The target is a DUF4442 domain-containing protein from Solitalea.

Target sequence: MKQLNNLINKAKGSPFNLWMLNQVLWRAIPFNSPHRFKITTVTDENVVITMPYIRRNLNHIKGLHACGLATLCEYTCGMQLMNVLGAANYRIIMKDLHMDYHFQGKTDVSVDFRFTPQDAAQINTELESTDAVFKTFKLPVFDSQKNHICTATVNWQIKKWDKVKTKI

Starting minibinder: MSASEFSEEDIEALRKFFRELVEEGEDFREFVRDFEEEFSDVLSPEEIARILREGFKDYPPPFADQFMEVVREILERHQ

Computed backbone of the complex, before any changes:
Amino acid sequence: MKQLNNLINKAKGSPFNLWMLNQVLWRAIPFNSPHRFKITTVTDENVVITMPYIRRNLNHIKGLHACGLATLCEYTCGMQLMNVLGAANYRIIMKDLHMDYHFQGKTDVSVDFRFTPQDAAQINTELESTDAVFKTFKLPVFDSQKNHICTATVNWQIKKWDKVKTKI
Amino acid sequence: MSASEFSEEDIEALRKFFRELVEEGEDFREFVRDFEEEFSDVLSPEEIARILREGFKDYPPPFADQFMEVVREILERHQ
């Protein structure tokens, strides 16, 4: 967990380390590797991840697969939450995911998810008075022509690791 | 960026990752092609070949032979 955040931080200032981050994550999350979800930007305030329009990502009518789009959104949201909160400090668990599909994806698509140090500070304040915080985020997905393809609504449980009951 | 901007830590990261690919039986050619495509705008073919050789040295046959073939292909594309 601490090693992941170190690599994310290196990726913010180095094209090589951004490329390596993607290579590491494709291996660490084998489900994502064949679909080539690629982090193209990561900063202290946002992350951008793409899903390419390739045969492996298509449904039977040559649109981007609905579940691939859902996975892209979960990945994008989780990555930026870990980037800003710190994976060593917090346990973050997706509680639910709701997808609204508006149009077929017929190009590469991207998600730009913003979650900032100010957002994390708000969560830290809430965690002073409760063991867990539940936060809902919306992630709109756009194609290369800026068409709004779908929207994910994702609810995350956020706890500090010292509040987790499992002792392993 | 130039070849001189790759630290020893960066090269060791490449070695470690390539070792894991080989142990898993994954296709190292796609990994190498991805690297070339990503950095071809900012590194010369010779710089790419050097970094890859340093990252992947000391691998046993047949991987060493296949890898050197890919490096030669990179250099030949830009003669």
């Amino acid at each position: 967990m601490k090693q992941l955040n170190n690599l994310i931080n290196k990726a913010k200032g180095s094209p090589f380390n951004l490329w390596m981050l993607n290579q590491v994550l494709w291996r660490a999350i084998p489900f994502n590797s064949p679909h080539r979800f690629k982090i193209t930007t990561v900063t202290d305030e946002n992350v951008v991840i793409t899903m390419p329009y390739i045969r492996r990502n298509l449904n039977h009518i040559k649109g981007l697969h609905a579940c691939g789009l859902a996975t892209l959104c979960e990945y994008t949201c989780g990555m930026q939450l870990m980037n800003v909160l710190g994976a060593a400090n917090y346990r973050i668990i997706m509680k639910d995911l709701h997808m609204d599909y508006h149009f077929q994806g017929k190009t590469d698509v991207s998600v730009d998810f913003r979650f900032t140090p100010q957002d994390a500070a708000q969560i830290n304040t809430e965690l002073e008075s409760t063991d867990a915080v539940f936060k809902t985020f919306k992630l709109p997905v756009f194609d290369s022509q800026k068409n709004h393809i779908c929207t994910a609504t994702v609810n995350w449980q956020i706890k500090k690791w010292d509040k987790v009951k499992t002792k392993i | 960026m130039s070849a001189s901007e790759f630290s020893e830590e960066d090269i060791e990261a490449l070695r470690k990752f390539f070792r894991e690919l080989v142990e898993e039986g994954e296709d190292f050619r796609e990994f190498v092609r991805d690297f070339e495509e990503e950095f071809s705008d900012v590194l010369s073919p010779e710089e790419i070949a050097r970094i890859l050789r340093e990252g992947f040295k000391d691998y046993p046959p047949p991987f060493a032979d296949q890898f050197m073939e890919v490096v030669r292909e990179i250099l030949e594309r830009h003669q």

All structures and outcomes here came from computational prediction, with no experimental measurement behind them.

## Trial 1: A13T and R77A

The binder's A13, in helix 1, only grazed target M20, while its R77, in helix 4, had no stable contact. With A13T and R77A, predicted affinity increased, and the pair became part of the baseline. T13 lay against target F16 and M20, whereas A77 stayed clear of the target. Threonine's extra bulk probably filled space beside those hydrophobic residues, though neither mutation was tested alone.

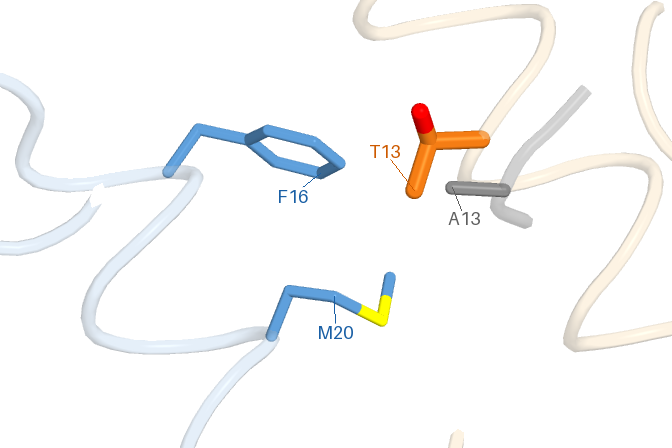
A13T beside target F16 and M20, with the old side chain gray, the new one orange and target residues blue. Each close-up shows one of several predicted models, with close polar atoms joined by dashes; only those that persist from model to model count as bonds in the text.

## Trial 2: D34I and F35V

These mutations changed neighbours in binder helix 2. D34 had touched target W19, hydrogen-bonded to Q23 and formed a salt bridge with R36; F35 had rested on target F16 and W19. Predicted affinity fell sharply, and the binder could not be placed reliably. Losing a carboxylate and an aromatic ring together presumably removed both polar and hydrophobic anchoring.

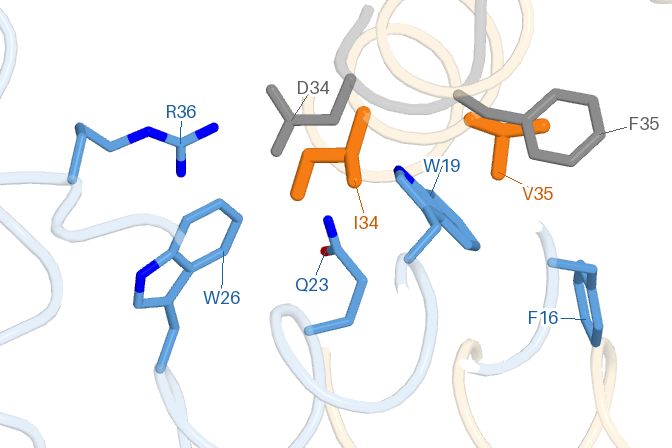
D34I and F35V overlaid on the earlier pose, near target F16, W19, Q23 and R36.

## Trial 3: D10E and E24Y

In binder helix 1, D10 had touched target F16, and E24 had paired with target R27. After D10E and E24Y, predicted affinity was lower. E10 still reached F16, but Y24 made no lasting contact, and the binder's L14 and F35 lost target W19 and F16, respectively. The missing salt bridge may explain part of the decline.

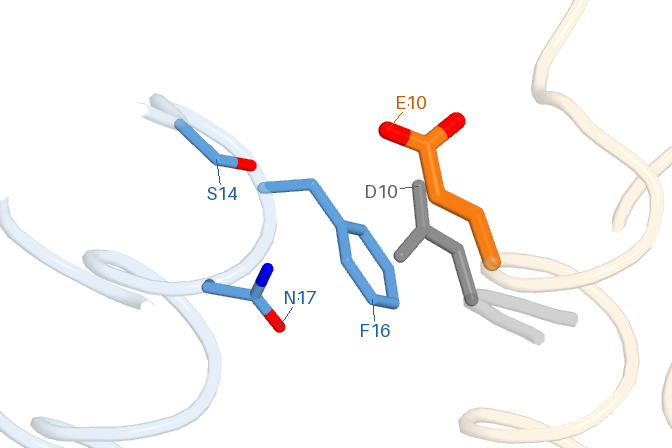
D10E near target S14, F16 and N17.

## Trial 4: M1V and F17M

The binder's terminal M1 had touched target P15, while F17 in helix 1 spanned target M20, Q23, V24 and R27. With valine and methionine in their places, the modelled interface deteriorated. Both kept their partners, but binder E24 lost its salt bridge to target R27. A flexible methionine may cover this patch less well than a flat ring.

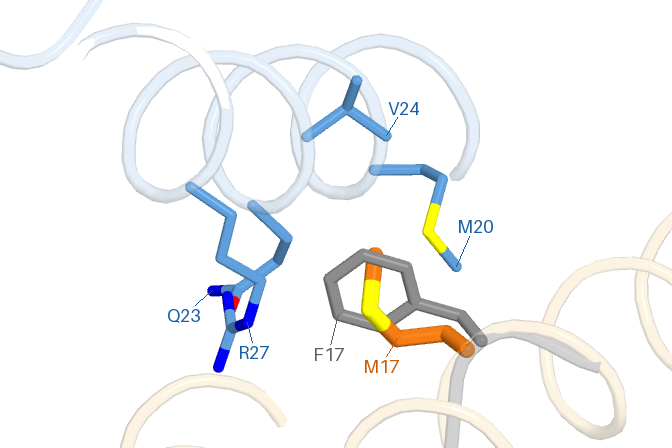
F17M with target M20, Q23, V24 and R27.

## Trial 5: F17L and F35S

This trial replaced two binder rings: F17, lying along target M20, Q23, V24 and R27, and F35, against target F16 and W19. Predicted affinity was much lower, with no dependable binding geometry. Stripping hydrophobic surface from both helices at once was the likely cause.

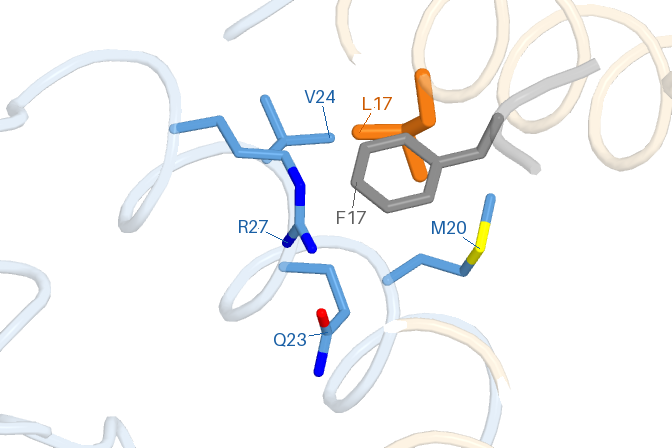
F17L with target M20, Q23, V24 and R27.

## Trial 6: F17Y, E26V and F31R

Besides altering binder F17 on the target's M20 patch, these mutations replaced loop residue E26, which paired with target R27, and helix 2 residue F31, which touched target W19 and Q23. The modelled interface deteriorated severely, leaving the binder's position uncertain. Removing an acid and adding an arginine may have been unfavourable near the target's own arginines; the tyrosine's effect could not be separated.

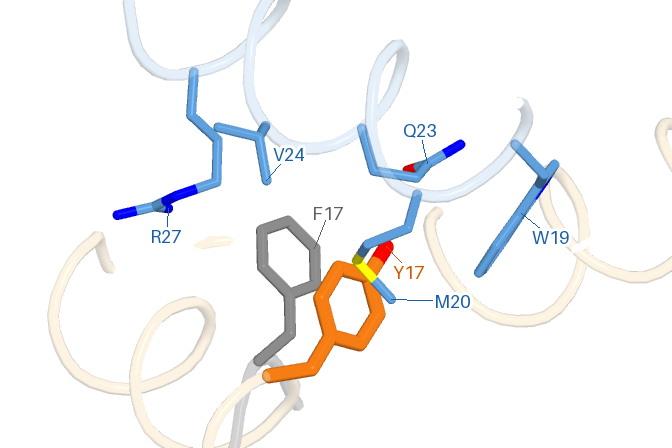
F17Y superimposed on the earlier pose, near target W19, M20, Q23, V24 and R27.

## Trial 7: E9D and F17V

E9D shortened a helix 1 acid that had paired with target K10, and F17V shrank the binder residue covering target M20 through R27. A large decrease in predicted affinity followed, and no trustworthy pose emerged. Valine probably could not span the patch, and aspartate may have fallen short of the lysine.

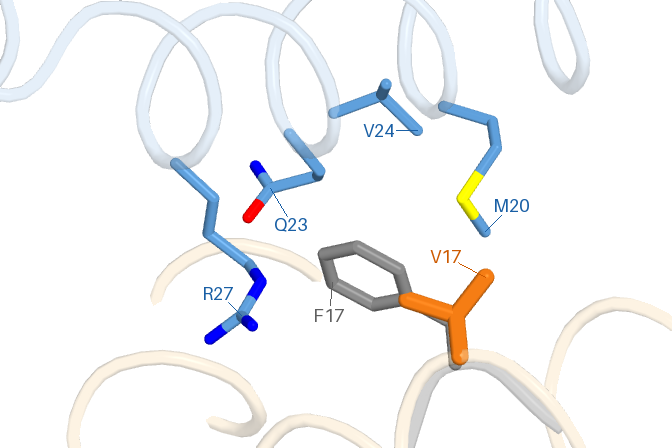
F17V overlaid on the earlier pose, with target M20, Q23, V24 and R27.

## Trial 8: L14F

The binder's L14, in helix 1, had sat against target F16 and W19. Changing it alone to phenylalanine decreased predicted affinity. F14 touched the same two residues, so the contacts offered no explanation, although the larger, rigid ring may have fitted less comfortably.

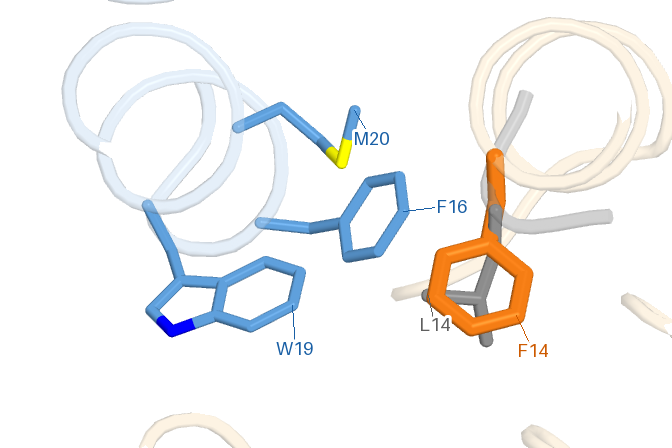
L14F beside target F16, W19 and M20.

## Trial 9: D10P and L14G

Both binder residues had touched target F16, and L14 had also reached W19. With proline and glycine there, predicted affinity dropped steeply and the docking became unreliable. Both substitutions tend to destabilize helices, and glycine also left nothing to meet the target's rings.

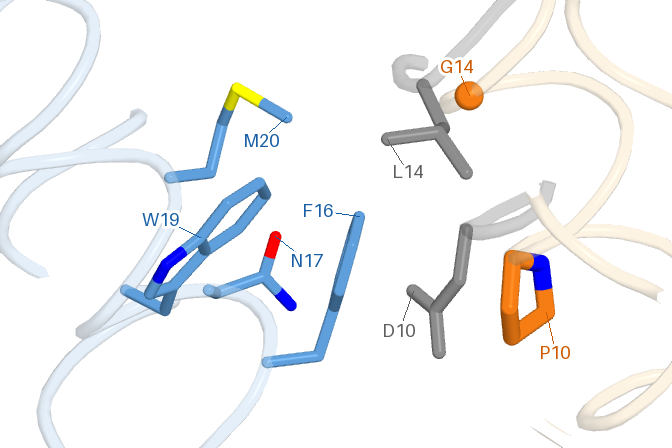
D10P and L14G superimposed on the earlier pose, near target F16, N17, W19 and M20.

## Trial 10: F17L, F31Y and D34H

Binder F17 had covered the target's M20 patch, F31 had touched target W19 and Q23, and D34 had engaged target W19, Q23 and R36. The triple mutant had lower predicted affinity. L17 now met target W19 and M20, and Y31 met Q23 and R27. H34 kept the Q23 hydrogen bond and touched target W26, while binder E20 gained a salt bridge to R27. These gains apparently did not offset changes such as the lost R36 pairing. Since leucine at 17 allowed a pose here, F35S probably contributed to the collapse in trial 5.

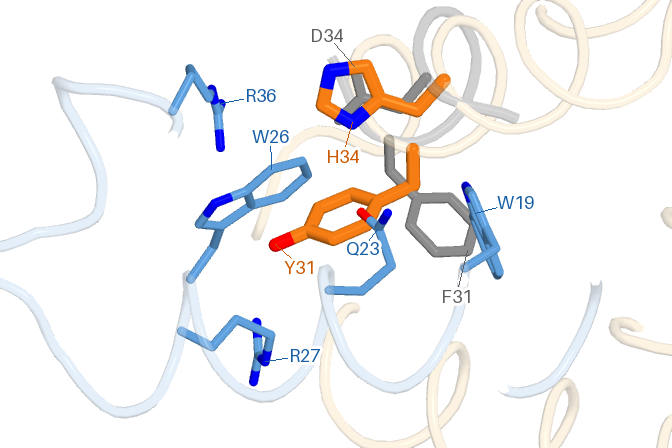
D34H and F31Y with target W19, Q23, W26, R27 and R36.

## Trial 11: F17D, D34S and F39G

Here the binder's F17, on the M20 patch, and D34, paired with target R36, were changed along with helix 2 residue F39, which had contacted target P15, F16 and W19. Predicted affinity was far lower, and the complex was poorly defined. Two rings and a salt bridge were probably too much to lose together.

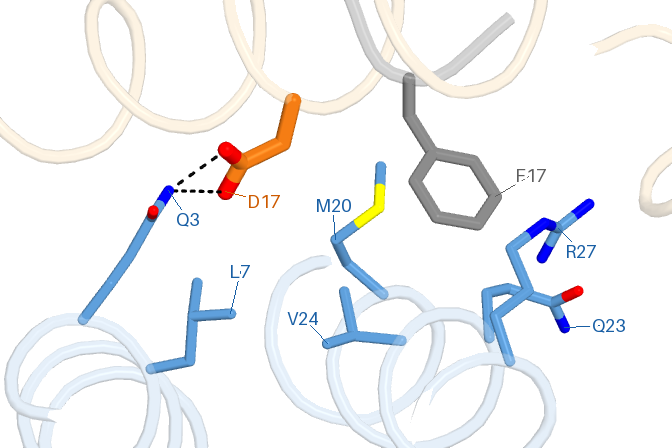
F17D near target M20, Q23, V24 and R27.

## Trial 12: F39H

F39H altered only the binder ring lying against target P15, F16 and W19. The modelled interface deteriorated drastically, and no credible placement remained. Histidine is aromatic but smaller and more polar, suggesting that this site needed a substantial hydrophobic surface.

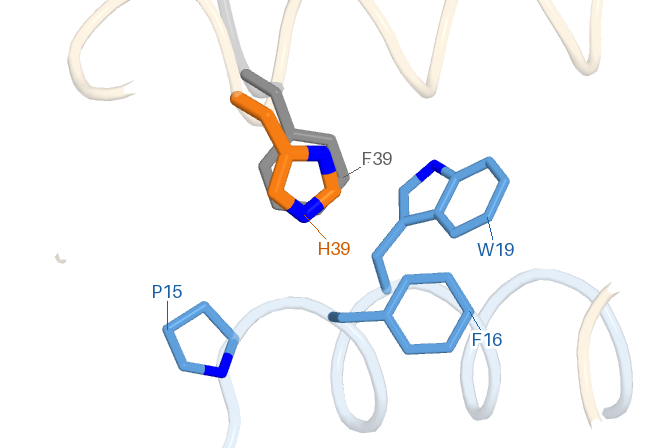
F39H beside target P15, F16 and W19.

## Trial 13: D10Y and F35H

Binder D10 had bordered target F16, and F35 had contacted both F16 and W19. Tyrosine and histidine at these positions greatly decreased predicted affinity, leaving the pose unresolved. As with valine and serine, position 35 may have offered too little hydrophobic surface, though crowding by Y10 was also possible.

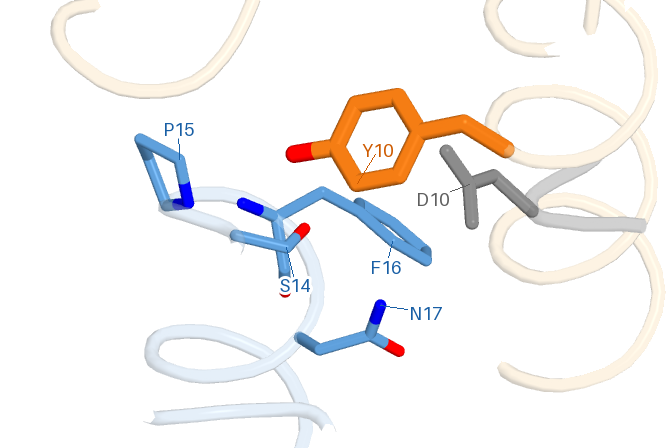
D10Y overlaid on the earlier pose, near target S14, P15, F16 and N17.

## Trial 14: F31P and E36D

In binder helix 2, F31 had touched target W19 and Q23, while E36 had no persistent partner. Predicted affinity increased with F31P and E36D, and both were carried forward. P31 only brushed W19 and Q23, and D36 remained out of contact. The contacts did not explain the gain, but the ring at 31 was evidently dispensable in this combination.

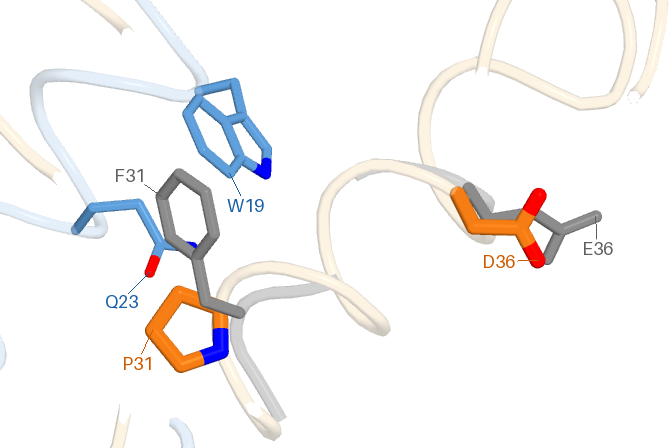
F31P and E36D, with target W19 and Q23.

## Trial 15: V32L

The binder's V32, also in helix 2, had made no stable target contact. With leucine there, the modelled interface improved, and V32L joined the baseline. L32 did not engage the target either, so the benefit was presumably indirect, perhaps through leucine's greater helix propensity or better internal packing.

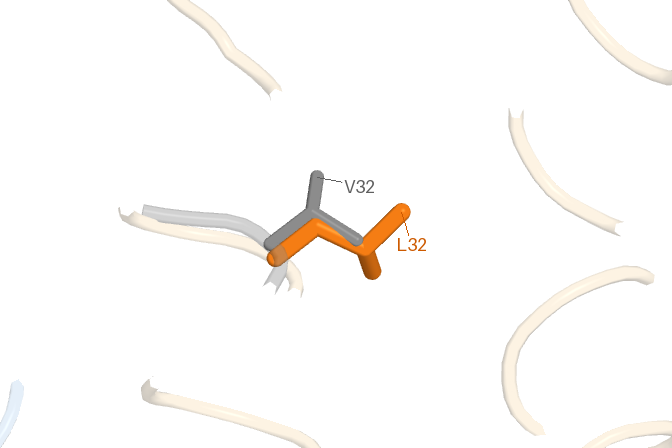
V32L, with no target residue close enough to show.

## Trial 16: E24D, D36G and D65A

Binder E24 had formed a salt bridge with target R27; D36 and helix 4 residue D65 had no steady partners. The three mutations left predicted affinity essentially unchanged and were not kept. D24 preserved the salt bridge, G36 and A65 stayed out of contact, and binder D34 gained a hydrogen bond to target W19. Together with trial 3, this suggested that charge mattered more than length at 24.

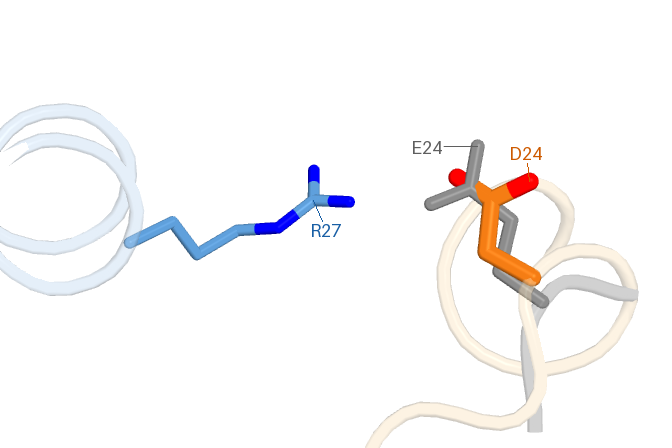
E24D with target R27.

## Trial 17: F6V, S7T and Y59L

Of these three binder loop residues, only F6 had consistently touched the target, at F16. Predicted affinity was higher after the mutations, and all three entered the baseline. None of the new residues held a target contact. Binder T13 and F39 also lost target F16, and binder F18 lost W19, so the contacts did not account for the improvement.

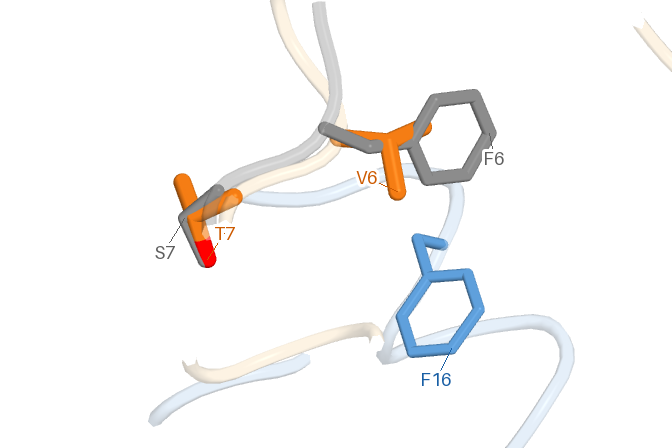
F6V and S7T near target F16.

## Trial 18: L52F

L52, in binder helix 3, had no lasting contact with the target. Replacing it with phenylalanine made predicted affinity much lower. F52 made no such contact either; its bulk may have disturbed the fold supporting the binding helices.

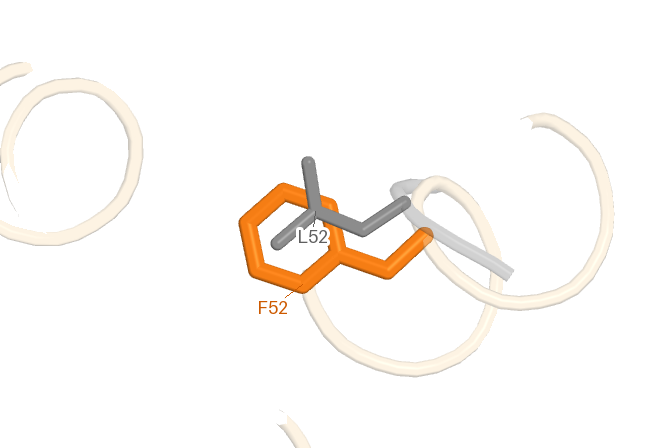
L52F, with no target residue near enough to draw.

## What the predictions favor

The best design came from trial 17 and carried F6V, S7T, A13T, F31P, V32L, E36D, Y59L and R77A. Its modelled interface was confident and far better than the starting one.

Final sequence: MSASEVTEEDIETLRKFFRELVEEGEDFREPLRDFDEEFSDVLSPEEIARILREGFKDLPPPFADQFMEVVREILEAHQ

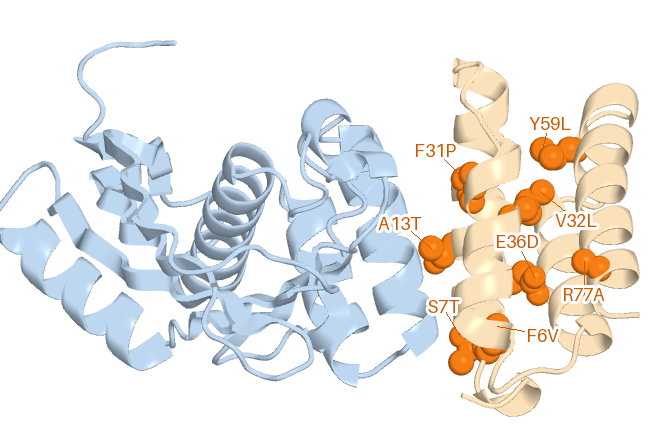
The final complex, with the target pale blue, the binder pale orange and side chains that differ from the start as orange spheres.

The predictions favored hydrophobic coverage of the target's P15, F16, W19 and M20 by binder helices 1 and 2. Leucine at binder position 14 and phenylalanine at 35 met F16 and W19, phenylalanine at 39 met P15 and W19, and threonine at 13 met M20. Phenylalanine at 17 spanned target M20, Q23 and R27. Single mutations supported L14 and F39 directly, whereas the evidence for T13, F17 and F35 came from combinations.

Around this core, the models favored acids facing the target's basic residues: binder E9 with K10, E20 and E24 with R27, E30 and D34 with R36, and E38 with K38. Binder D10 added a hydrogen bond to target N17.

Smaller or more polar replacements at 17, 35 and 39, phenylalanine at 14 or 52, helix breakers at 10 and 14, and loss of the acids at 24 or 34 all accompanied lower predicted affinity. The rings at 6 and 31 were expendable, and the results at 32 and 52 showed that residues outside the contact surface could shift predicted affinity either way.